# Shaping a minibinder against a Flavobacterium BLUF protein

The target is a BLUF domain-containing protein from Flavobacterium sp., and the sequence shown may be just one domain of it. The binding site combines a helical face with neighbouring strands and loops. The binder is an 84-residue miniprotein. All structures here, and all judgements that a change raises, lowers or preserves binding, come from computation rather than measurement.

Target: MSLHRIIYLSTAADNLSIDELKQLWIKAKSNNEKINVTGILLYIDGDFLQIFEGEKEIVQNLFELIKIDKRHKSIITVYNNTIDKLVFPDWSMAFSSTDYKEIQKLQGFENITRKNMSKIDDKTAIIFINTFVESHRNEVVYT

Starting binder: MSKKEREKKKEEKLIKVLEILGKEGGFDADAVIEALKNRRKKPSRPIKIMMRMVYRYFEDFKHSFMKFLSSDDLDLLELYLKRR

In silico complex, binder last:
Amino acid sequence: MSLHRIIYLSTAADNLSIDELKQLWIKAKSNNEKINVTGILLYIDGDFLQIFEGEKEIVQNLFELIKIDKRHKSIITVYNNTIDKLVFPDWSMAFSSTDYKEIQKLQGFENITRKNMSKIDDKTAIIFINTFVESHRNEVVYT
Amino acid sequence: MSKKEREKKKEEKLIKVLEILGKEGGFDADAVIEALKNRRKKPSRPIKIMMRMVYRYFEDFKHSFMKFLSSDDLDLLELYLKRR
């Protein structure tokens, strides 16, 4: 049994409201827990960056479903390789929005912070997360 | 060799370098290669971000790629990726 990681960029088909982000988080968290997929989904200014890890066949099958999901477009795979160990213990979502305080109350939902990103013990994941955040002029909301 | 022929050979070499980098690094080289072939058009924001990610990844893991790519290949790749 081998572990696998996929990292991709995409653009949301339409900008997501706070309610839509909540529903996306609830459904994605529930589904990923059922199949033992962990990682993080970032949403900033209409763009997604997702990192997800798990058993190779499961991760690859999940990515095929993600690629046909109409909620986003312009999918670009930036990492697709075998890994030696899981870096993300759970699946979580982070975003940048003016209304972040209402979403913070959802369990497992995290704001992007310098401190949270420094907890990631994987240089590749940190490089891609930092680059994604830094490429967006809107500041990541702090708590 | 004409200027046009010289530029085409540089592009062909860069495409081969990007294919090696993507295969060994696990990233989607096709998107970067397509952006190179259409360099007269503005790349989309996801492509710009991806190219920046590849550059930063390349810089941090350069030593891992030196056994697959020559010094000249690495210089060419760095020049292209830095421009974004």

At the outset, the binder's third helix lies against target L9, I76, V78 and the helical stretch from K123 to S135. A binder loop runs beside the target strand around T77. Each variant is made from, and compared with, the working design, meaning the best one so far.

## The loop and the polar rim

Would the binder bind better or worse after D28N? Neither: predicted binding is similar. Binder loop residue D28 rests against target T77 and shares a backbone hydrogen bond with it, while N28 bonds to the backbone of V78 instead. Main-chain pairing needs no charged side chain, which may explain the tolerance.

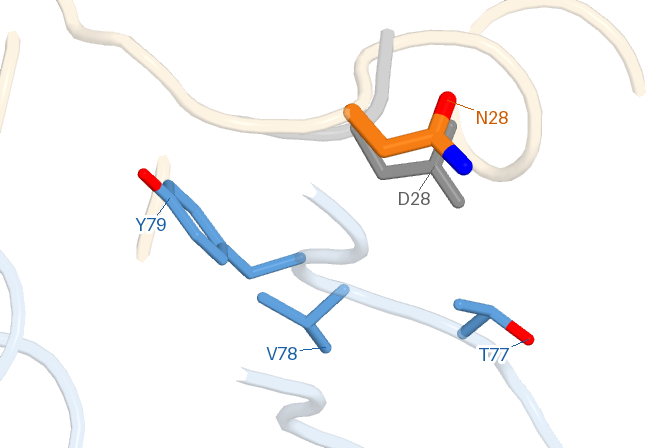
D28N near target T77, V78 and Y79, with the old binder laid onto the new pose, the old side chain gray, the new one orange and target residues blue. Each close-up shows one of several predicted models, with close polar atoms joined by dashes; the text counts only contacts that most of the models share.

Which bin does R52K belong in: stronger binder, weaker binder or no change? No change is predicted. R52, on the third helix, hydrogen-bonds to target S135, whereas lysine only grazes T131 and S135. That bond seems dispensable, at least while the positive charge remains.

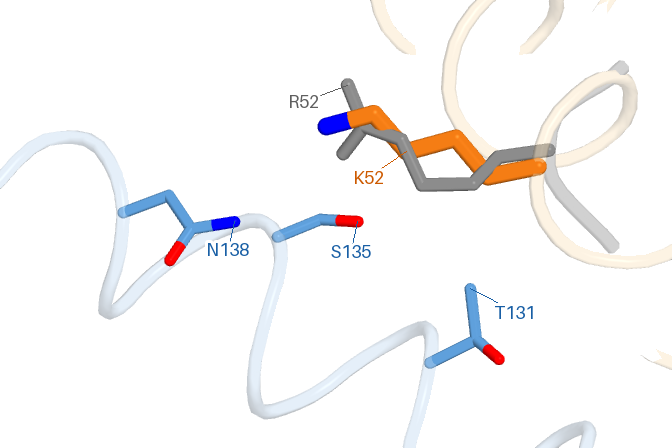
R52K beside target T131, S135 and N138.

## The middle of the third helix

Should M53F with R56N be considered a gain-of-binding variant? No, it is computed to be neutral. Binder M53 reaches into a largely hydrophobic patch formed by target L9, L49, V78, F128, T131 and F132. Phenylalanine lies instead against T124, I127 and F128. A helical turn away, N56 keeps arginine's hydrogen bond to target T131 but loses its salt bridge with E134. The two effects cannot be separated.

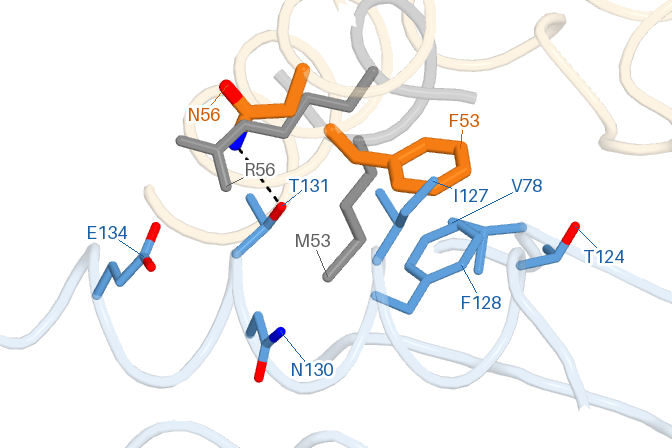
M53F and R56N with target residues including I127, F128, T131 and E134.

Does E24V with M53A hurt or help binding? Neither, by prediction. E24, on the binder's first helix, only brushes target N81, and valine finds no lasting contact. A53 retains just F128 and T131 from methionine's patch, while binder A31 gains contact with target I76. The long methionine appears replaceable, and the starting sequence remains the working design.

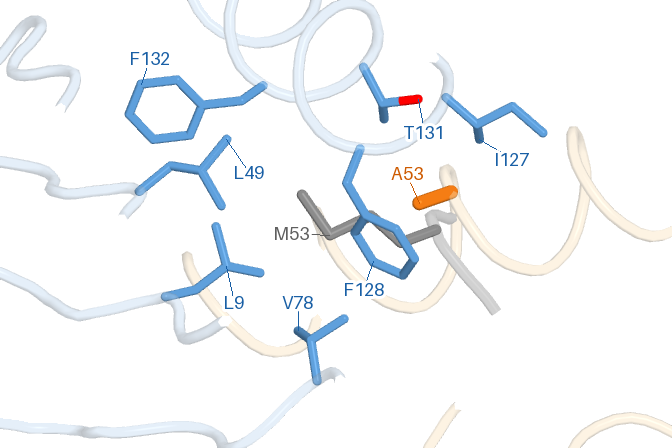
M53A with target residues including L9, F128, T131 and F132.

What effect does M53E have on affinity? Predicted affinity drops sharply. Methionine's hydrophobic contacts give way to a complex that cannot be modelled reliably. A likely reason is that glutamate must shed water to bring its charge among the target's leucines and phenylalanines, with no positive partner there to compensate.

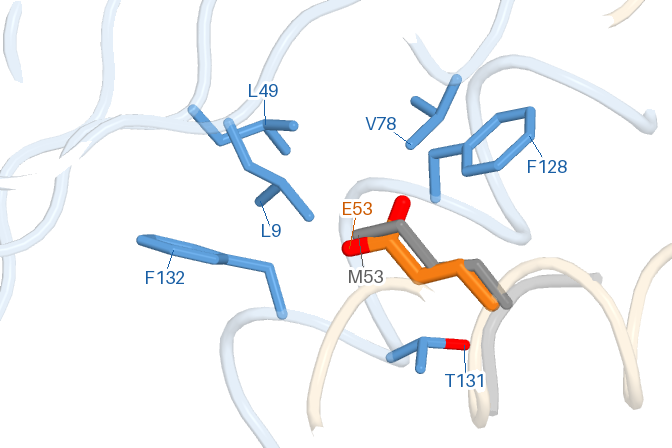
M53E near target L9, L49, V78, F128, T131 and F132.

How does M53Y alter the interaction with the target? The modelled interaction is greatly diminished, and the binder's placement becomes uncertain. A rigid ring with a polar hydroxyl may fit badly where flexible methionine sits. Bulk alone is an incomplete explanation, since phenylalanine is tolerated here, although only tested alongside R56N.

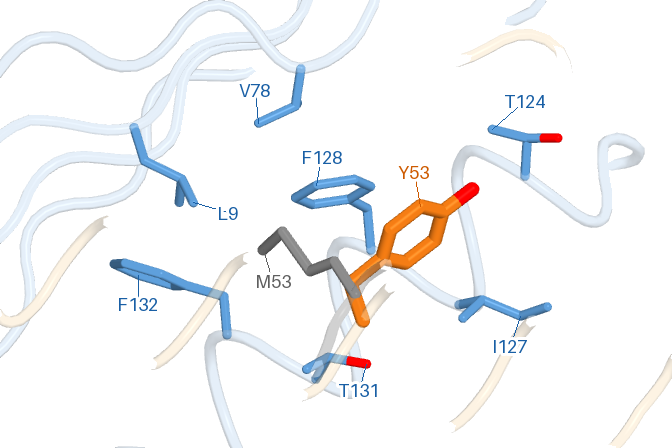
M53Y with target residues including T124, I127, F128 and F132.

Would the binder bind better or worse after P46S with M53Q? Neither, it is expected to be similar. Early in the third helix, proline and serine both touch the target only lightly, around L9, T11 and I76. Q53 nestles against target F128 and T131 and hydrogen-bonds to the F128 backbone. Being uncharged and having a bonding partner may let glutamine sit where the similarly shaped glutamate fares badly.

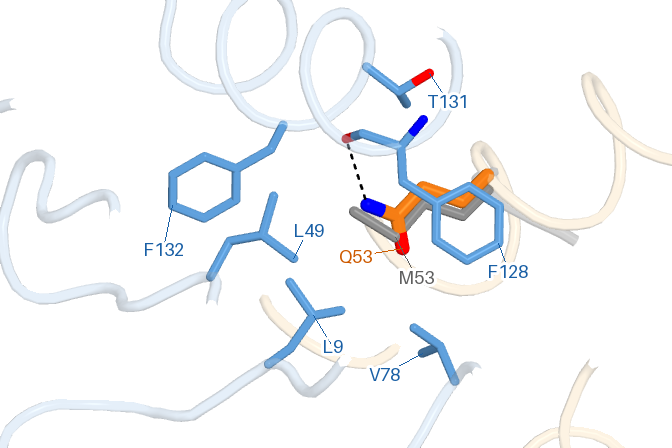
M53Q near target L9, L49, V78, F128, T131 and F132.

Is M53A on its own a stronger binder, a weaker binder or no change? It is a stronger binder by prediction, and becomes the working design. Alanine again touches only target F128 and T131, but the surroundings adjust. Binder G25 gains a backbone hydrogen bond to target T124, A31 meets I76, and Y57 trades T124 for I127, which D60 largely releases. A small, helix-favoring residue may let the binder settle more comfortably. The earlier neutral pairing suggests that E24V cancels this benefit.

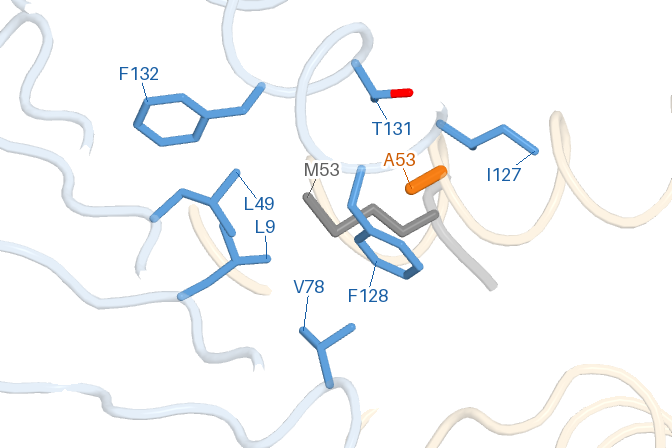
M53A with target residues including V78, I127, F128 and T131.

## Facing the target helix

Does G25R with R56E count as a gain-of-binding variant? No, it is predicted to lose a great deal of binding. At the end of the binder's first helix, R25 gives up glycine's backbone bond to target T124 and only skims Y79 and T124. E56 loses the hydrogen bond to target T131 and the salt bridge with E134, putting like charges near each other. Either mutation could be responsible.

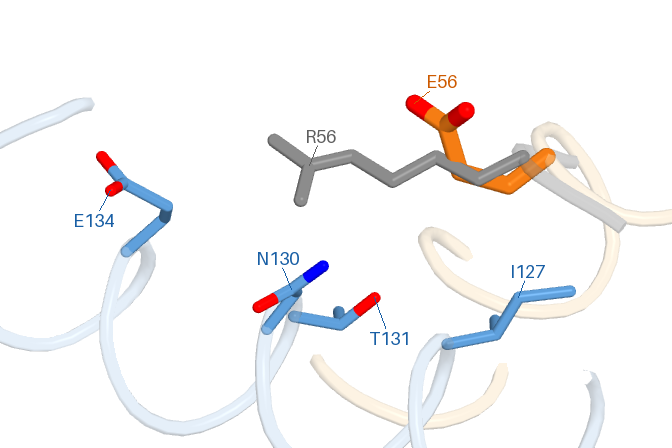
R56E near target I127, N130, T131 and E134.

Does A53P hurt or help? It hurts badly in the prediction. Alanine fits against target F128 and T131, but with proline no dependable binding arrangement emerges. Proline cannot donate a backbone hydrogen bond and probably distorts the helix at the centre of the interface, so smallness is not enough.

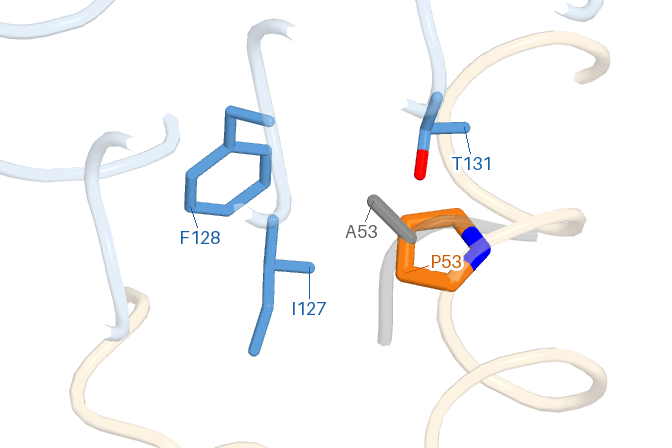
A53P beside target I127, F128 and T131.

How does affinity respond to G26L with R56A? Computed affinity falls steeply. In the binder loop, G26 only brushes target Y79. L26 makes a backbone hydrogen bond to T124, but G25 loses its own, suggesting a rearranged loop. A56 cannot bond to target T131 or E134 and merely grazes I127. Both the lost polar contacts and the loss of glycine's flexibility are plausible causes.

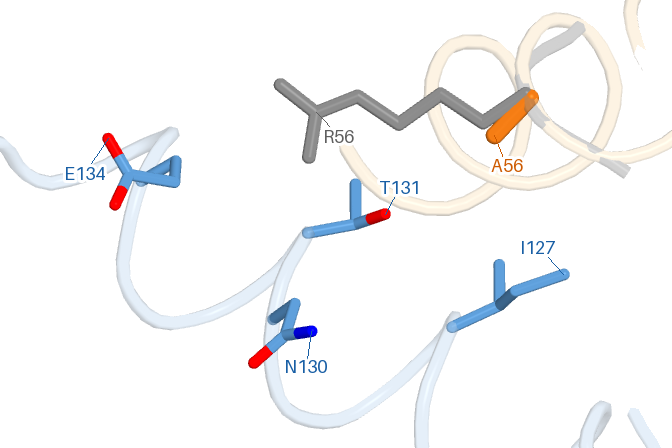
R56A near target I127, N130, T131 and E134.

How does Y57L with D60E alter the interaction? The predicted interaction is enhanced, and both mutations join M53A in the working design. Further along the third helix, Y57 contacts target I127, whereas leucine fits against both T124 and I127. D60 hardly reaches I127, and E60 has no stable partner. Binder I49 also gains contact with target S135. Leucine may suit this surface better, and glutamate generally favors helices more than aspartate does, but neither mutation is tested alone.

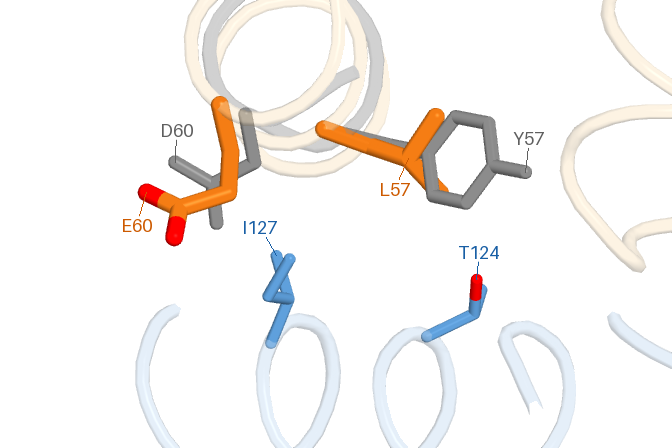
Y57L and D60E with target T124 and I127.

## The edges of the interface

Would the binder bind better or worse after E24F? Worse, the prediction says. In the working design, E24 just grazes target I120, and phenylalanine makes no consistent contact. The contacts do not explain the decline, though this echoes the apparent cost of valine at the same position.

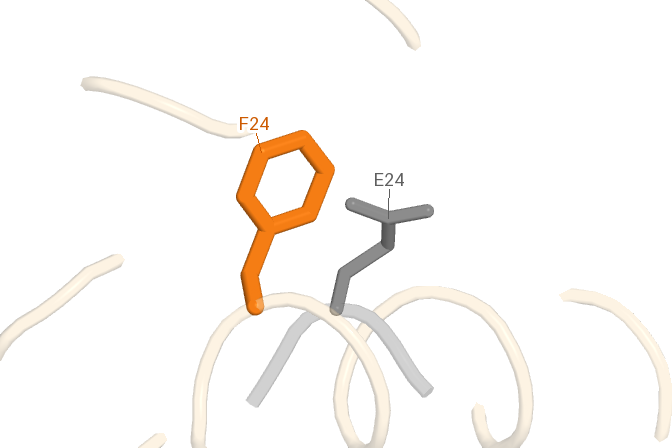
E24F, with no target residue close enough to be drawn.

Which bin fits R45Y with P46Y: stronger, weaker or unchanged? A much weaker binder is predicted. Binder R45 forms a salt bridge with target D47, and P46 sits against L9 and S10. With both tyrosines, the complex can no longer be modelled with confidence. The missing charge, crowding by the rings or a disturbed start to the helix could each contribute.

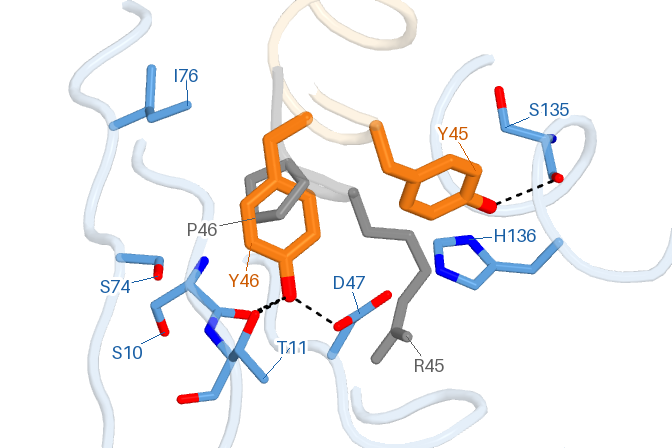
R45Y and P46Y with target residues including S10, T11, D47 and I76.

## Along the target helix again

Is R56P a gain-of-binding variant? No, it is expected to lose binding. Proline lies against target I127 but gives up arginine's hydrogen bond to T131 and salt bridge with E134, and it may also strain the helix. Every variant that loses the T131 bond at this position fares worse, while the asparagine variant keeps it and holds level. The bond may therefore matter, although those other variants all carry a second mutation.

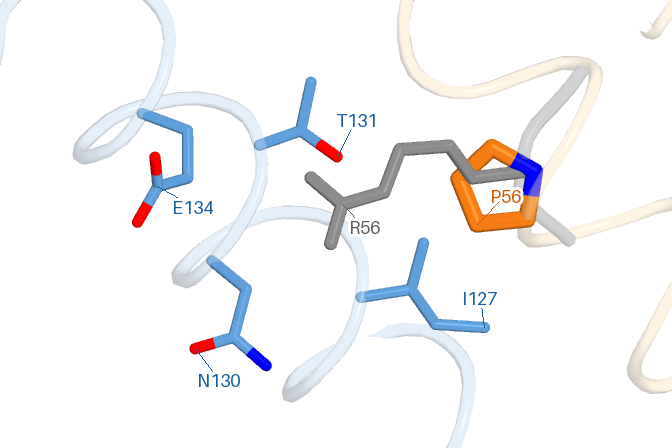
R56P near target I127, N130, T131 and E134.

Does F61Y hurt or help binding? It hurts predicted binding. F61, further along the third helix, leans against target I120 and K123, whereas tyrosine makes only glancing contact with K123 and T124. The added hydroxyl probably suits the nonpolar surface poorly and shifts the ring away from I120.

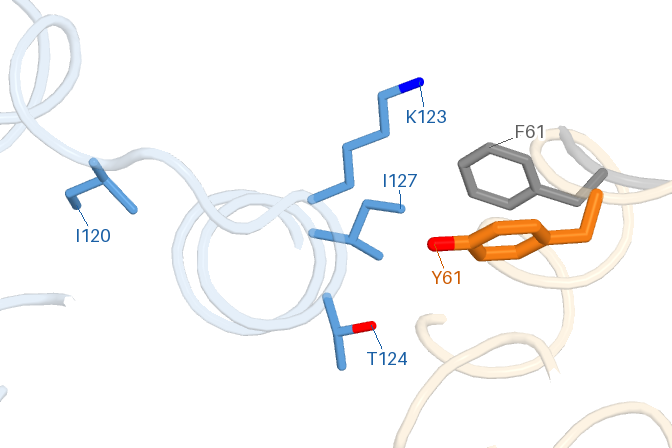
F61Y beside target I120, K123, T124 and I127.

## What this target wants from a binder

The best design overall carries M53A, Y57L and D60E. It is predicted to bind far better than the starting design, with a confidently modelled interface.

Final binder: MSKKEREKKKEEKLIKVLEILGKEGGFDADAVIEALKNRRKKPSRPIKIMMRAVYRLFEEFKHSFMKFLSSDDLDLLELYLKRR

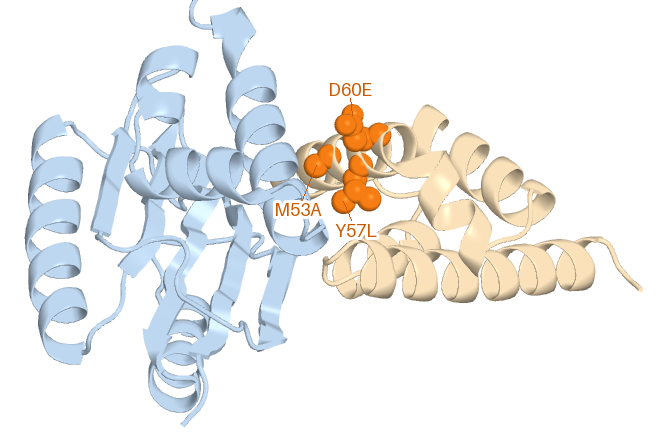
The whole final complex, with the target pale blue, the binder pale orange and the side chains that differ from the start as orange spheres.

The predictions favor an intact helix with a nonpolar face. Binder I47, I49 and M50 cover target L9, I76, V78, F128 and F132, although those binder positions are never varied here. Position 53 does best with alanine against target F128 and T131. Leucine at 57, paired with glutamate at 60, suits T124 and I127, and phenylalanine at 61 suits I120 and K123.

Around that face, the predictions favor keeping binder R56 for target T131 and E134, R45 for target D47, and a compact residue at 46. Position 52 accepts arginine or lysine. Backbone hydrogen bonds from binder positions 25 and 28 reach target T124 and V78. Position 28 accepts aspartate or asparagine, and glycines 25 and 26 are safest retained, though each is only replaced together with R56.

The modelled results argue against proline at 53 or 56, glutamate or tyrosine at 53, tyrosine at 61, paired tyrosines at 45 and 46, and hydrophobic replacements for E24.